# Refining a minibinder against the chaperone modulator CbpM

The target was the chaperone modulator CbpM from Noviherbaspirillum, or possibly one domain of it. Its site was a mostly helical stretch, broken by a short loop, with hydrophobic side chains bordered by charged ones.

Target sequence: MDGMTLEAVWLNEGQTCSFLTLIEASGLTGEEVQWLMESGALMPLPLPAPEAEPQPQESLSFPAAALPVARLARRLRDDFELDRAGLALALRLMQRIDTLEQEVARLRARLPVRHGPA

Starting binder sequence: RLRKRELLVRFILSKLESLQESAEELSDEEDREAFEAIFLNIHAFLLRYVKGNDKKGLEEFDRFFEDDRTSSLDTEELKELYEAIKK

Structure prediction before any mutation:
């Protein structure tokens, strides 16, 4: 009777994903995912506090948005034969570019006005 | 492997060119100048990455991730390396 609420919503129920699911769905190794977390390219939930004990990898959760990032990482690794450092750099740089694109779009949406010295 | 790094850099540069064109259309001169400085720093990191400077590249990228307009790299060296990669 309640089958529509069980696993029927493929994306909304996956607003987070486990460490293992991230590996299986992306094709990265656990070491690669761990390294991307340490480099800041992937951010687990909750965000680690500096003084908190590290959680076991199996207990880590990631936002669902981490999955497209991890899949991009796998594609970049395979297409460009990157090592771990190159992969982290490429991901951080592409994330930076995405942020800059959003900022440019925001600034372009501002109405240009005659606010200079006329 | 180094050849693959060059291909990655070309891929990223192509995405960056589209962003640069959009930023050049910004009406605020300070915004345009800020983005120019950021793009030069990104190009610097890409060129150092091609040369195999992986650890330093990540550390420098973190330092320039924000808006570090006062910490510029050697822009003439970076322009030369950028032109060589594009060709």
């Amino acid at each position: 009777m309640d089958g529509m609420t069980l696993e029927a919503v493929w994306l909304n129920e996956g607003q987070t994903c486990s460490f293992l699911t991230l590996i299986e769905a992306s094709g990265l190794t656990g070491e690669e995912v761990q390294w991307l977390m340490e480099s800041g390219a992937l951010m687990p939930l909750p965000l680690p506090a500096p003084e908190a004990e590290p959680q076991p990898q199996e207990s880590l959760s990631f936002p669902a948005a981490a999955l497209p990032v991890a899949r991009l990482a796998r594609r970049l690794r395979d297409d460009f034969e990157l090592d771990r450092a190159g992969l982290a750099l490429a991901l951080r740089l592409m994330q930076r570019i995405d942020t800059l694109e959003q900022e440019v779009a925001r600034l372009r949406a501002r109405l240009p006005v005659r606010h200079g010295p006329a | 492997r180094l050849r693959k790094r060059e291909l990655l850099v070309r891929f990223i540069l192509s995405k960056l060119e589209s962003l640069q064109e959009s930023a050049e259309e910004l009406s605020d001169e300070e915004d345009r100048e800020a983005f120019e400085a950021i793009f030069l720093n990104i190009h610097a990191f890409l060129l150092r990455y091609v040369k195999g400077n992986d650890k330093k590249g990540l550390e420098e990228f973190d330092r320039f991730f924000e808006d570090d307009r006062t910490s510029s790299l050697d822009t003439e060296e970076l322009k030369e390396l950028y032109e060589a990669i594009k060709k």

The binder, 87 residues in three helices, lay along the target from L76 to R108. All structures and effects on binding described here came from computer prediction, not from experiments. Each round altered the reference, meaning the best design so far, and was compared with it.

## Round 1

The binder substitutions K to E at position 55 and D to K at position 62 left predicted binding essentially unchanged. Both lay in helix 3, where position 55 had no steady contact either way. Lysine at 62 gave up the salt bridge to target R92, suggesting that this pair was dispensable here. The starting design remained the reference.

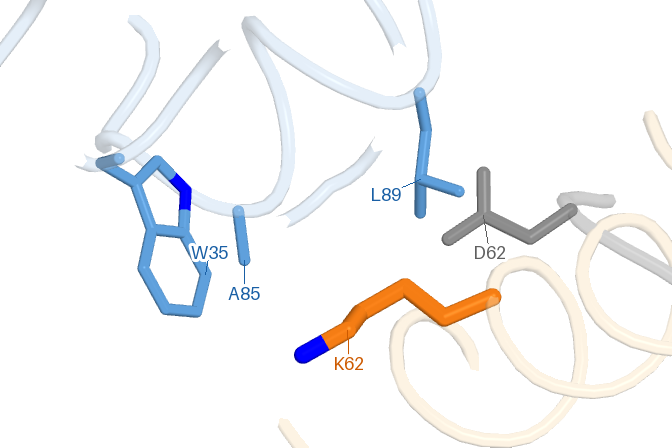
D to K at position 62 near target W35, A85 and L89, with the old binder overlaid on the new pose (old side chain gray, new orange, target blue). In every panel, a dashed line is a polar contact in that particular model; the discussion ignores those that don't recur across predictions.

## Round 2

Changing I to K at position 12 and F to V at position 65 was computed to be strongly unfavorable, and both were dropped. Binder I12 had rested against target L93, and F65 had made a backbone hydrogen bond with target R96. The variant could not be placed reliably. A charge on a hydrophobic surface may have been costly, though the substitutions were not separated.

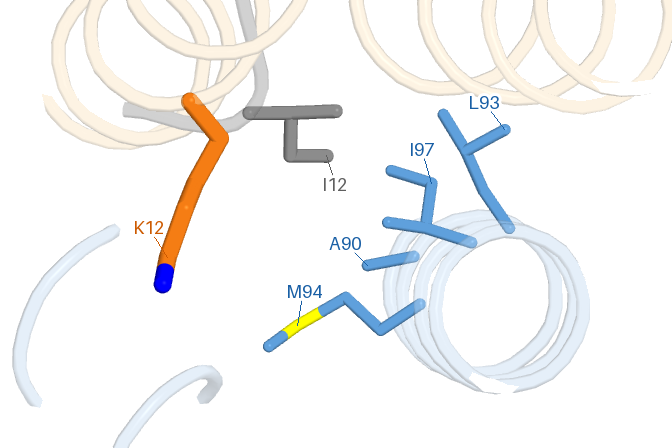
I to K at position 12, overlaid on the earlier pose, with target A90, L93, M94 and I97.

## Round 3

Predicted binding was reduced by L to F at position 19, E to D at position 25 and F to L at position 35. Binder L19 and F35 had shared target L100 and V104, while E25 paired with target R108. No dependable pose emerged, so a poorer fit of the resized hydrophobic pair was only a possibility. The reference stood.

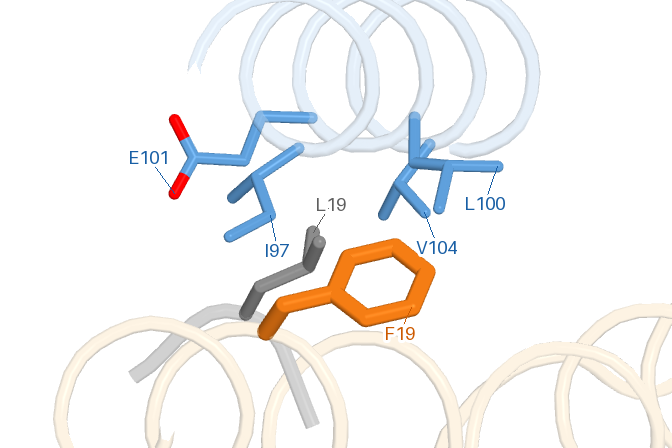
L to F at position 19, with target I97, L100, E101 and V104.

## Round 4

Together, L to E at position 46 and F to L at position 65 were computed to be unfavorable and were discarded. Binder L46 had only grazed target L93, but glutamate would bring charge beside that leucine. As in round 2, a variant lacking F65 had an uncertain binding geometry, again with a second substitution clouding the cause.

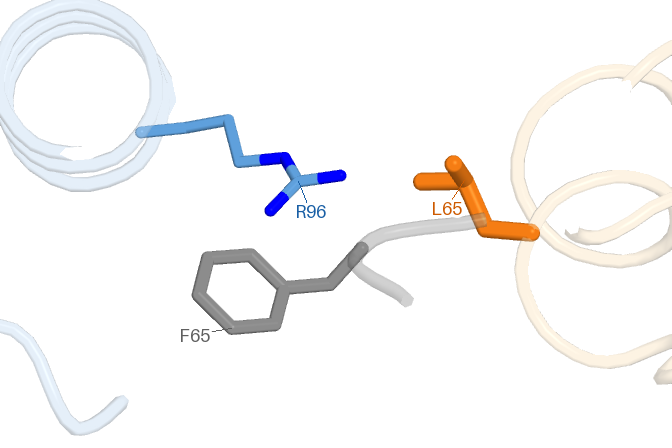
F to L at position 65, overlaid on the earlier pose, with target R96.

## Round 5

With K to W at position 4, F to A at position 35 and F to Y at position 61, predicted binding was reduced, and the reference stayed. Binder K4 had touched target F80 and E81, and F61 had covered target L89, R92 and L93. Alanine could hardly replace F35 across target L100, E103, V104 and L107, a plausible cause that the unresolved pose could not confirm.

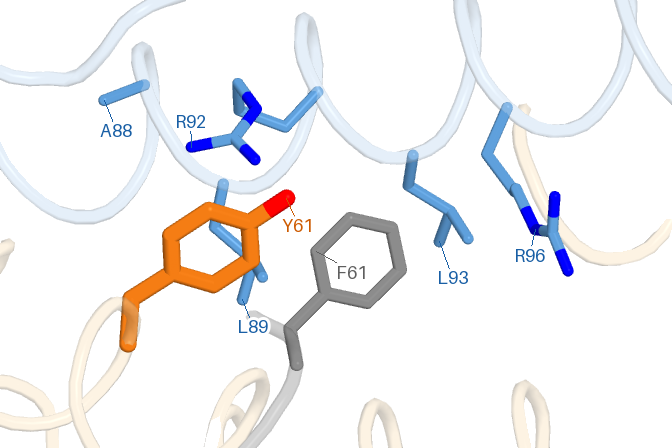
F to Y at position 61, overlaid on the earlier pose, with target A88, L89, R92, L93 and R96.

## Round 6

E to D at position 25 and F to W at position 61 were computed to be about neutral, so neither was adopted. The shorter acid still reached target R108, which also gained a backbone hydrogen bond with binder S22. Tryptophan kept target L89 and L93 but left R92. This tolerance made aspartate at 25 a less likely cause of the loss in round 3.

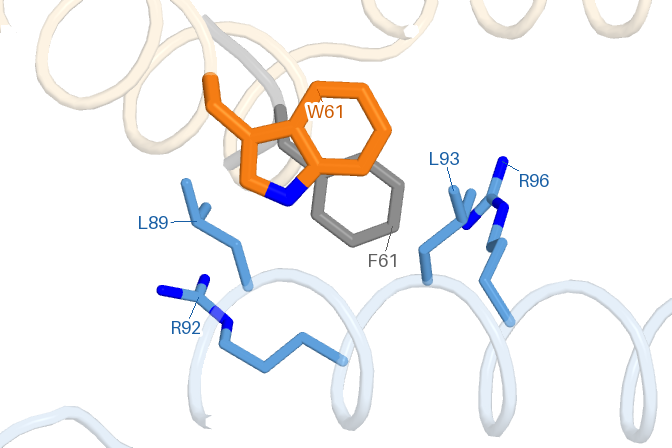
F to W at position 61, with target L89, R92, L93 and R96.

## Round 7

Predicted binding was reduced after A to P at position 23 and I to V at position 42, and both were set aside. Binder A23 had brushed target V104, and I42 had leaned on target L93. Proline can disrupt a helix and valine has less reach, but without a trustworthy pose either explanation remained conjecture.

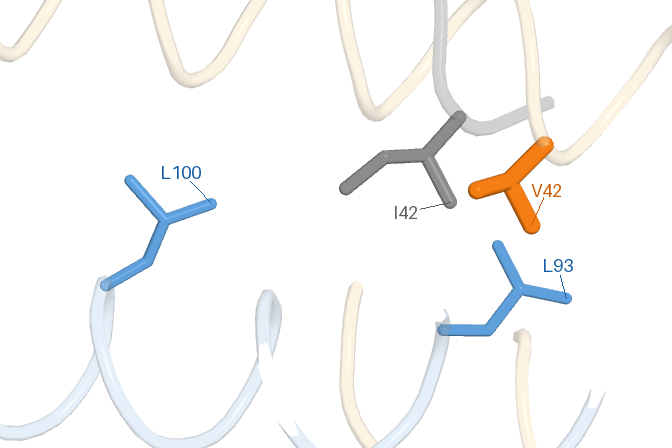
I to V at position 42, with target L93 and L100.

## Round 8

L to R at position 2 and F to V at position 45 improved predicted binding, giving a new reference. Neither original residue had a steady target contact, nor did the new arginine. The valine, in helix 2, settled against target L89, perhaps because a smaller side chain fitted better. Binder L19 also gained target I97, while I12 left target L93.

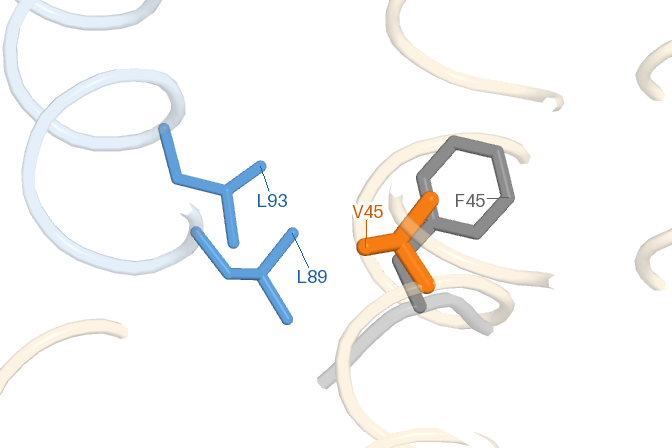
F to V at position 45, with target L89 and L93.

## Round 9

Predicted binding was about the same with R to K at position 5 and D to E at position 31, and the reference was retained. Binder position 5 lost its salt bridge to target D83. The longer acid at 31 stayed against target L107 and formed a new bridge to R110, so the gain and loss may have canceled.

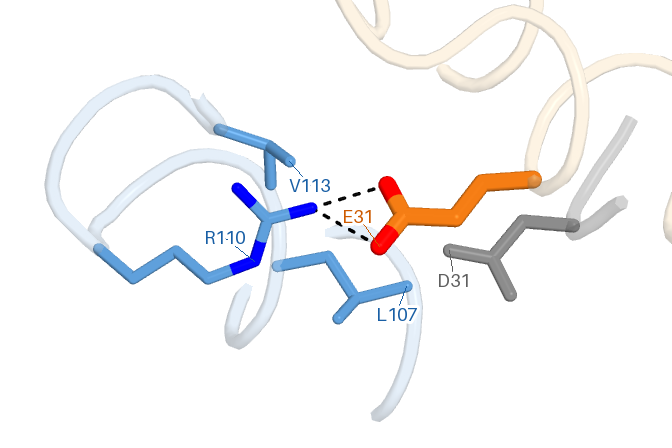
D to E at position 31, with target L107, R110 and V113.

## Round 10

The combination of D to E at position 31, Y to F at position 49 and F to T at position 61 was computed to be favorable and became the reference. Binder E31 again reached target R110. Tyrosine at 49 had contacted target G86 and L89; phenylalanine added L82, A90 and L93, suggesting that a ring without a hydroxyl suited this nonpolar patch. Binder T61 gave up target L93 and R96 but hydrogen-bonded to R92. The pose shifted, and binder K15 paired with target E101, so no single substitution could take the credit.

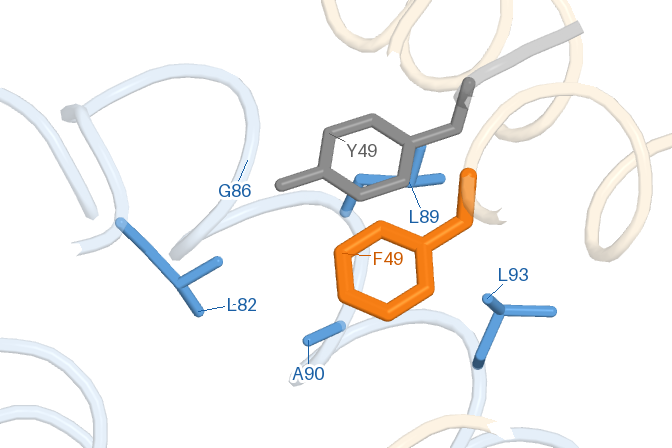
Y to F at position 49, with target L82, G86, L89, A90 and L93.

## Round 11

K to R at position 15 with G to A at position 57 reduced predicted binding, and the pair was not kept. Arginine retained target I97 and E101 and added a salt bridge to D98. Alanine pressed on target L89, which glycine had scarcely reached. However, binder L19 and I42 both lost target I97, so the local gains may have disturbed packing elsewhere.

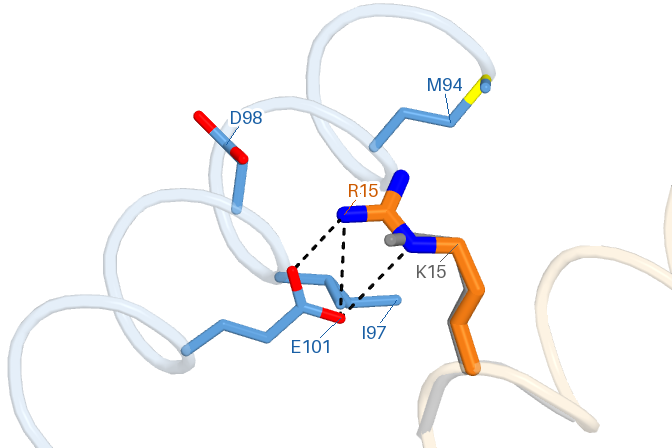
K to R at position 15, with target M94, I97, D98 and E101.

## Round 12

R to K at position 5, N to S at position 53 and G to A at position 57 were computed to be unfavorable, leaving the reference in place. Binder position 5 lost faint contacts with target F80 and L82, position 53 stayed uninvolved, and A57 only skimmed target L89. These small differences explained little, although alanine at 57 had now accompanied two losses.

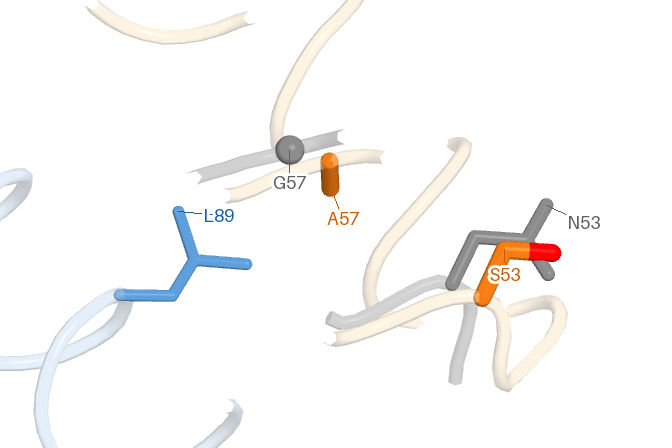
G to A at position 57 and N to S at position 53, with target L89.

## Round 13

Predicted binding was sharply reduced by I to N at position 38, L to I at position 46 and F to L at position 49; none was carried forward. Binder N38 kept target L100 and hydrogen-bonded to R96, while I46 kept target L93. Leucine at 49 held only target L89, abandoning L82, G86, A90 and L93. That lost coverage seemed the likeliest cause, though a polar residue beside target L100 may have contributed.

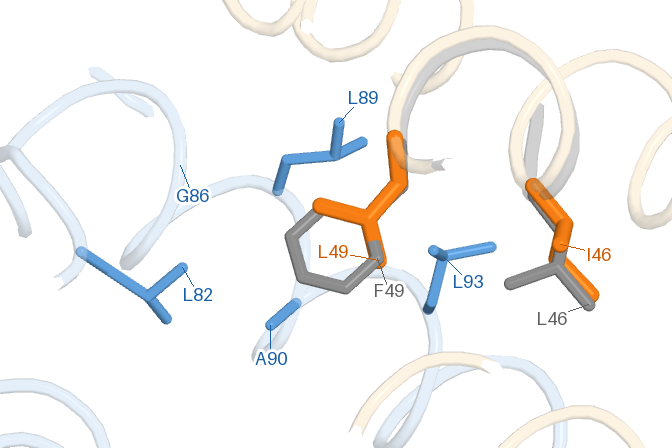
F to L at position 49 and L to I at position 46, with target L82, G86, L89, A90 and L93.

## Round 14

L to Y at position 8, L to T at position 19 and R to N at position 69 were computed to be unfavorable and were rejected. Binder Y8 kept target L76, F80 and M94 and added a hydrogen bond to the backbone of A90. Asparagine at 69 removed a positive charge near target R92. Against these apparent gains, binder T19 lost target I97 and E31 lost target L107, which may have mattered more.

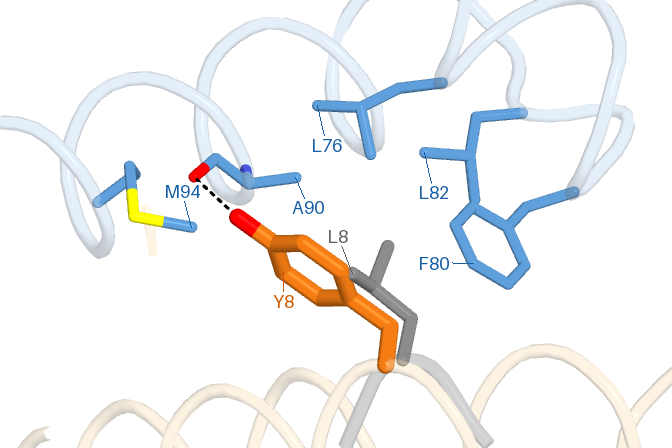
L to Y at position 8, with target L76, F80, L82, A90 and M94.

## Round 15

With L to E at position 7 and K to R at position 15, predicted binding was improved, and this variant became the reference. Binder E7 made only marginal contact with target F80, where leucine had made no steady one. Binder R15 again bridged both target D98 and E101. The pose shifted: binder R2 met target F80 and E81, and R3 formed a backbone hydrogen bond with target D79. Since the same arginine had appeared in round 11, the companion substitution seemed to decide the outcome.

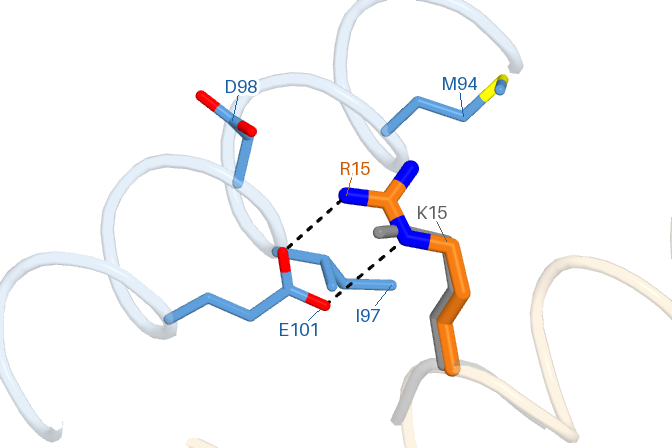
K to R at position 15, with target M94, I97, D98 and E101.

## Round 16

E to A at position 31 and D to S at position 68 were computed to be highly unfavorable, so the reference held. Binder A31 lost the salt bridge to target R110 and most of its contact with L107. Binder S68 lost the bridge to target R96. Removing two acids from this arginine-rich surface probably hurt, and binder R2 and R3 also lost contacts around the target loop.

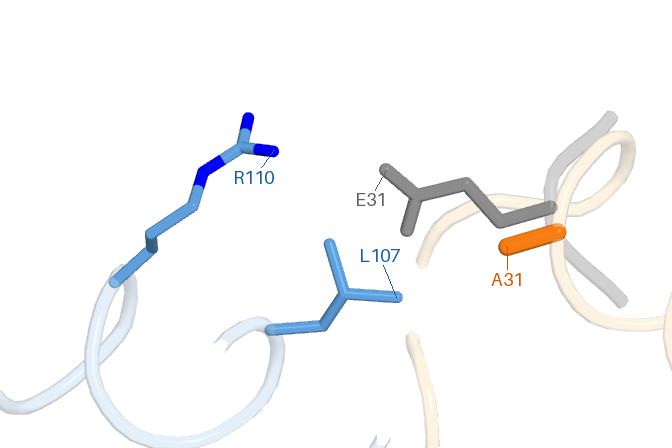
E to A at position 31, with target L107 and R110.

## Round 17

Predicted binding was reduced with R to Q at position 2, D to S at position 54 and K to E at position 55, and these were dropped. Binder Q2 let go of target D79, F80 and E81, and neighboring R3 lost its backbone hydrogen bonds. Serine at 54 removed a like-charge pairing with target D83 but also a hydrogen bond to the G86 backbone. Position 55 remained peripheral. The lost contacts apparently outweighed any relief from repulsion.

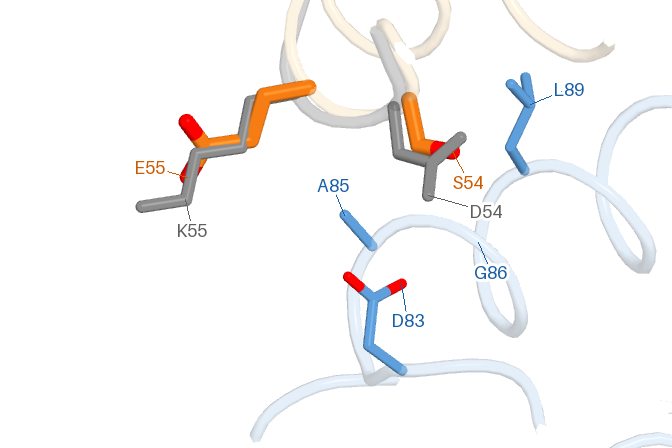
D to S at position 54 and K to E at position 55, with target D83, A85, G86 and L89.

## Round 18

R to F at position 15, L to I at position 19 and L to W at position 46 greatly reduced predicted binding and were discarded. Phenylalanine could not replace the salt bridges to target D98 and E101. Isoleucine reshaped the side chain facing target L100 and V104, and tryptophan may have crowded target L93. The complex was too uncertain to distinguish these possibilities.

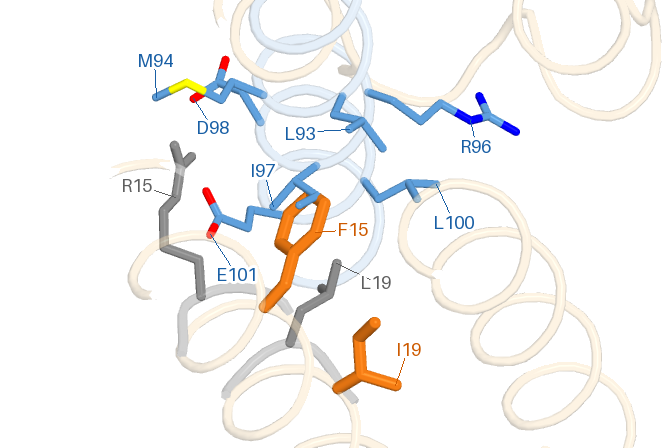
R to F at position 15 and L to I at position 19, overlaid on the earlier pose, with target L93, M94, R96, I97, D98, L100 and E101.

## The final design and what the target wants

The best design was the reference from round 15, carrying the substitutions of rounds 8, 10 and 15. Its predicted binding was far better than that of the start, and its interface was modeled confidently.

Final binder sequence: RRRKREELVRFILSRLESLQESAEELSDEEEREAFEAIFLNIHAVLLRFVKGNDKKGLEETDRFFEDDRTSSLDTEELKELYEAIKK

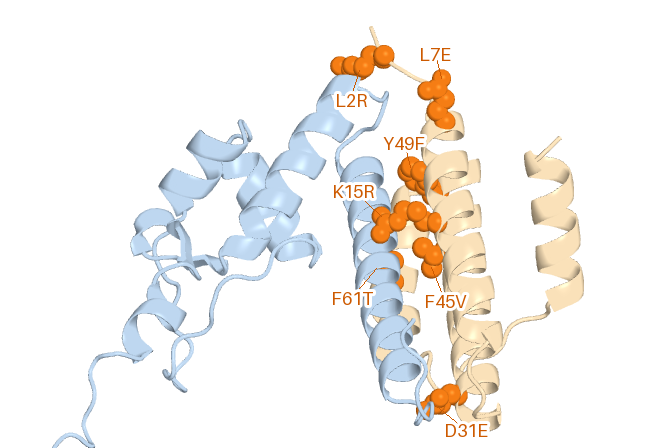
The final complex, with the target pale blue, the binder pale orange and side chains differing from the start as orange spheres.

The predictions favored continuous hydrophobic coverage of the target. Binder L8 covered target L76 and F80; F11 and I12 met M94; and L16 met I97. Binder F49 spanned the patch from target L82 to L93, supported by V45, L46 and L58, while F65 lay against target R92, L93 and R96. Binder L19, L26, F35 and I38 covered the stretch from target L100 to L107.

Around this core, the predictions favored complementary charges: binder R15 facing target D98 and E101, and acids at binder positions 25, 31 and 68 facing target R108, R110 and R96. Binder R2 and R3 held the target loop, and D54 bonded to the backbone of target G86. Position 61 accepted aromatic or small polar side chains, and the acid at 62 appeared optional early on.

Since substitutions always came in groups, the cautions were inferences. The predictions disfavored charge at binder positions 12 and 46, smaller side chains at 35, 49 and 65, replacing L19 or G57, proline at 23, and removing the acids at 31 and 68 together. An extra salt bridge or hydrogen bond did not ensure better predicted binding when contacts elsewhere were lost.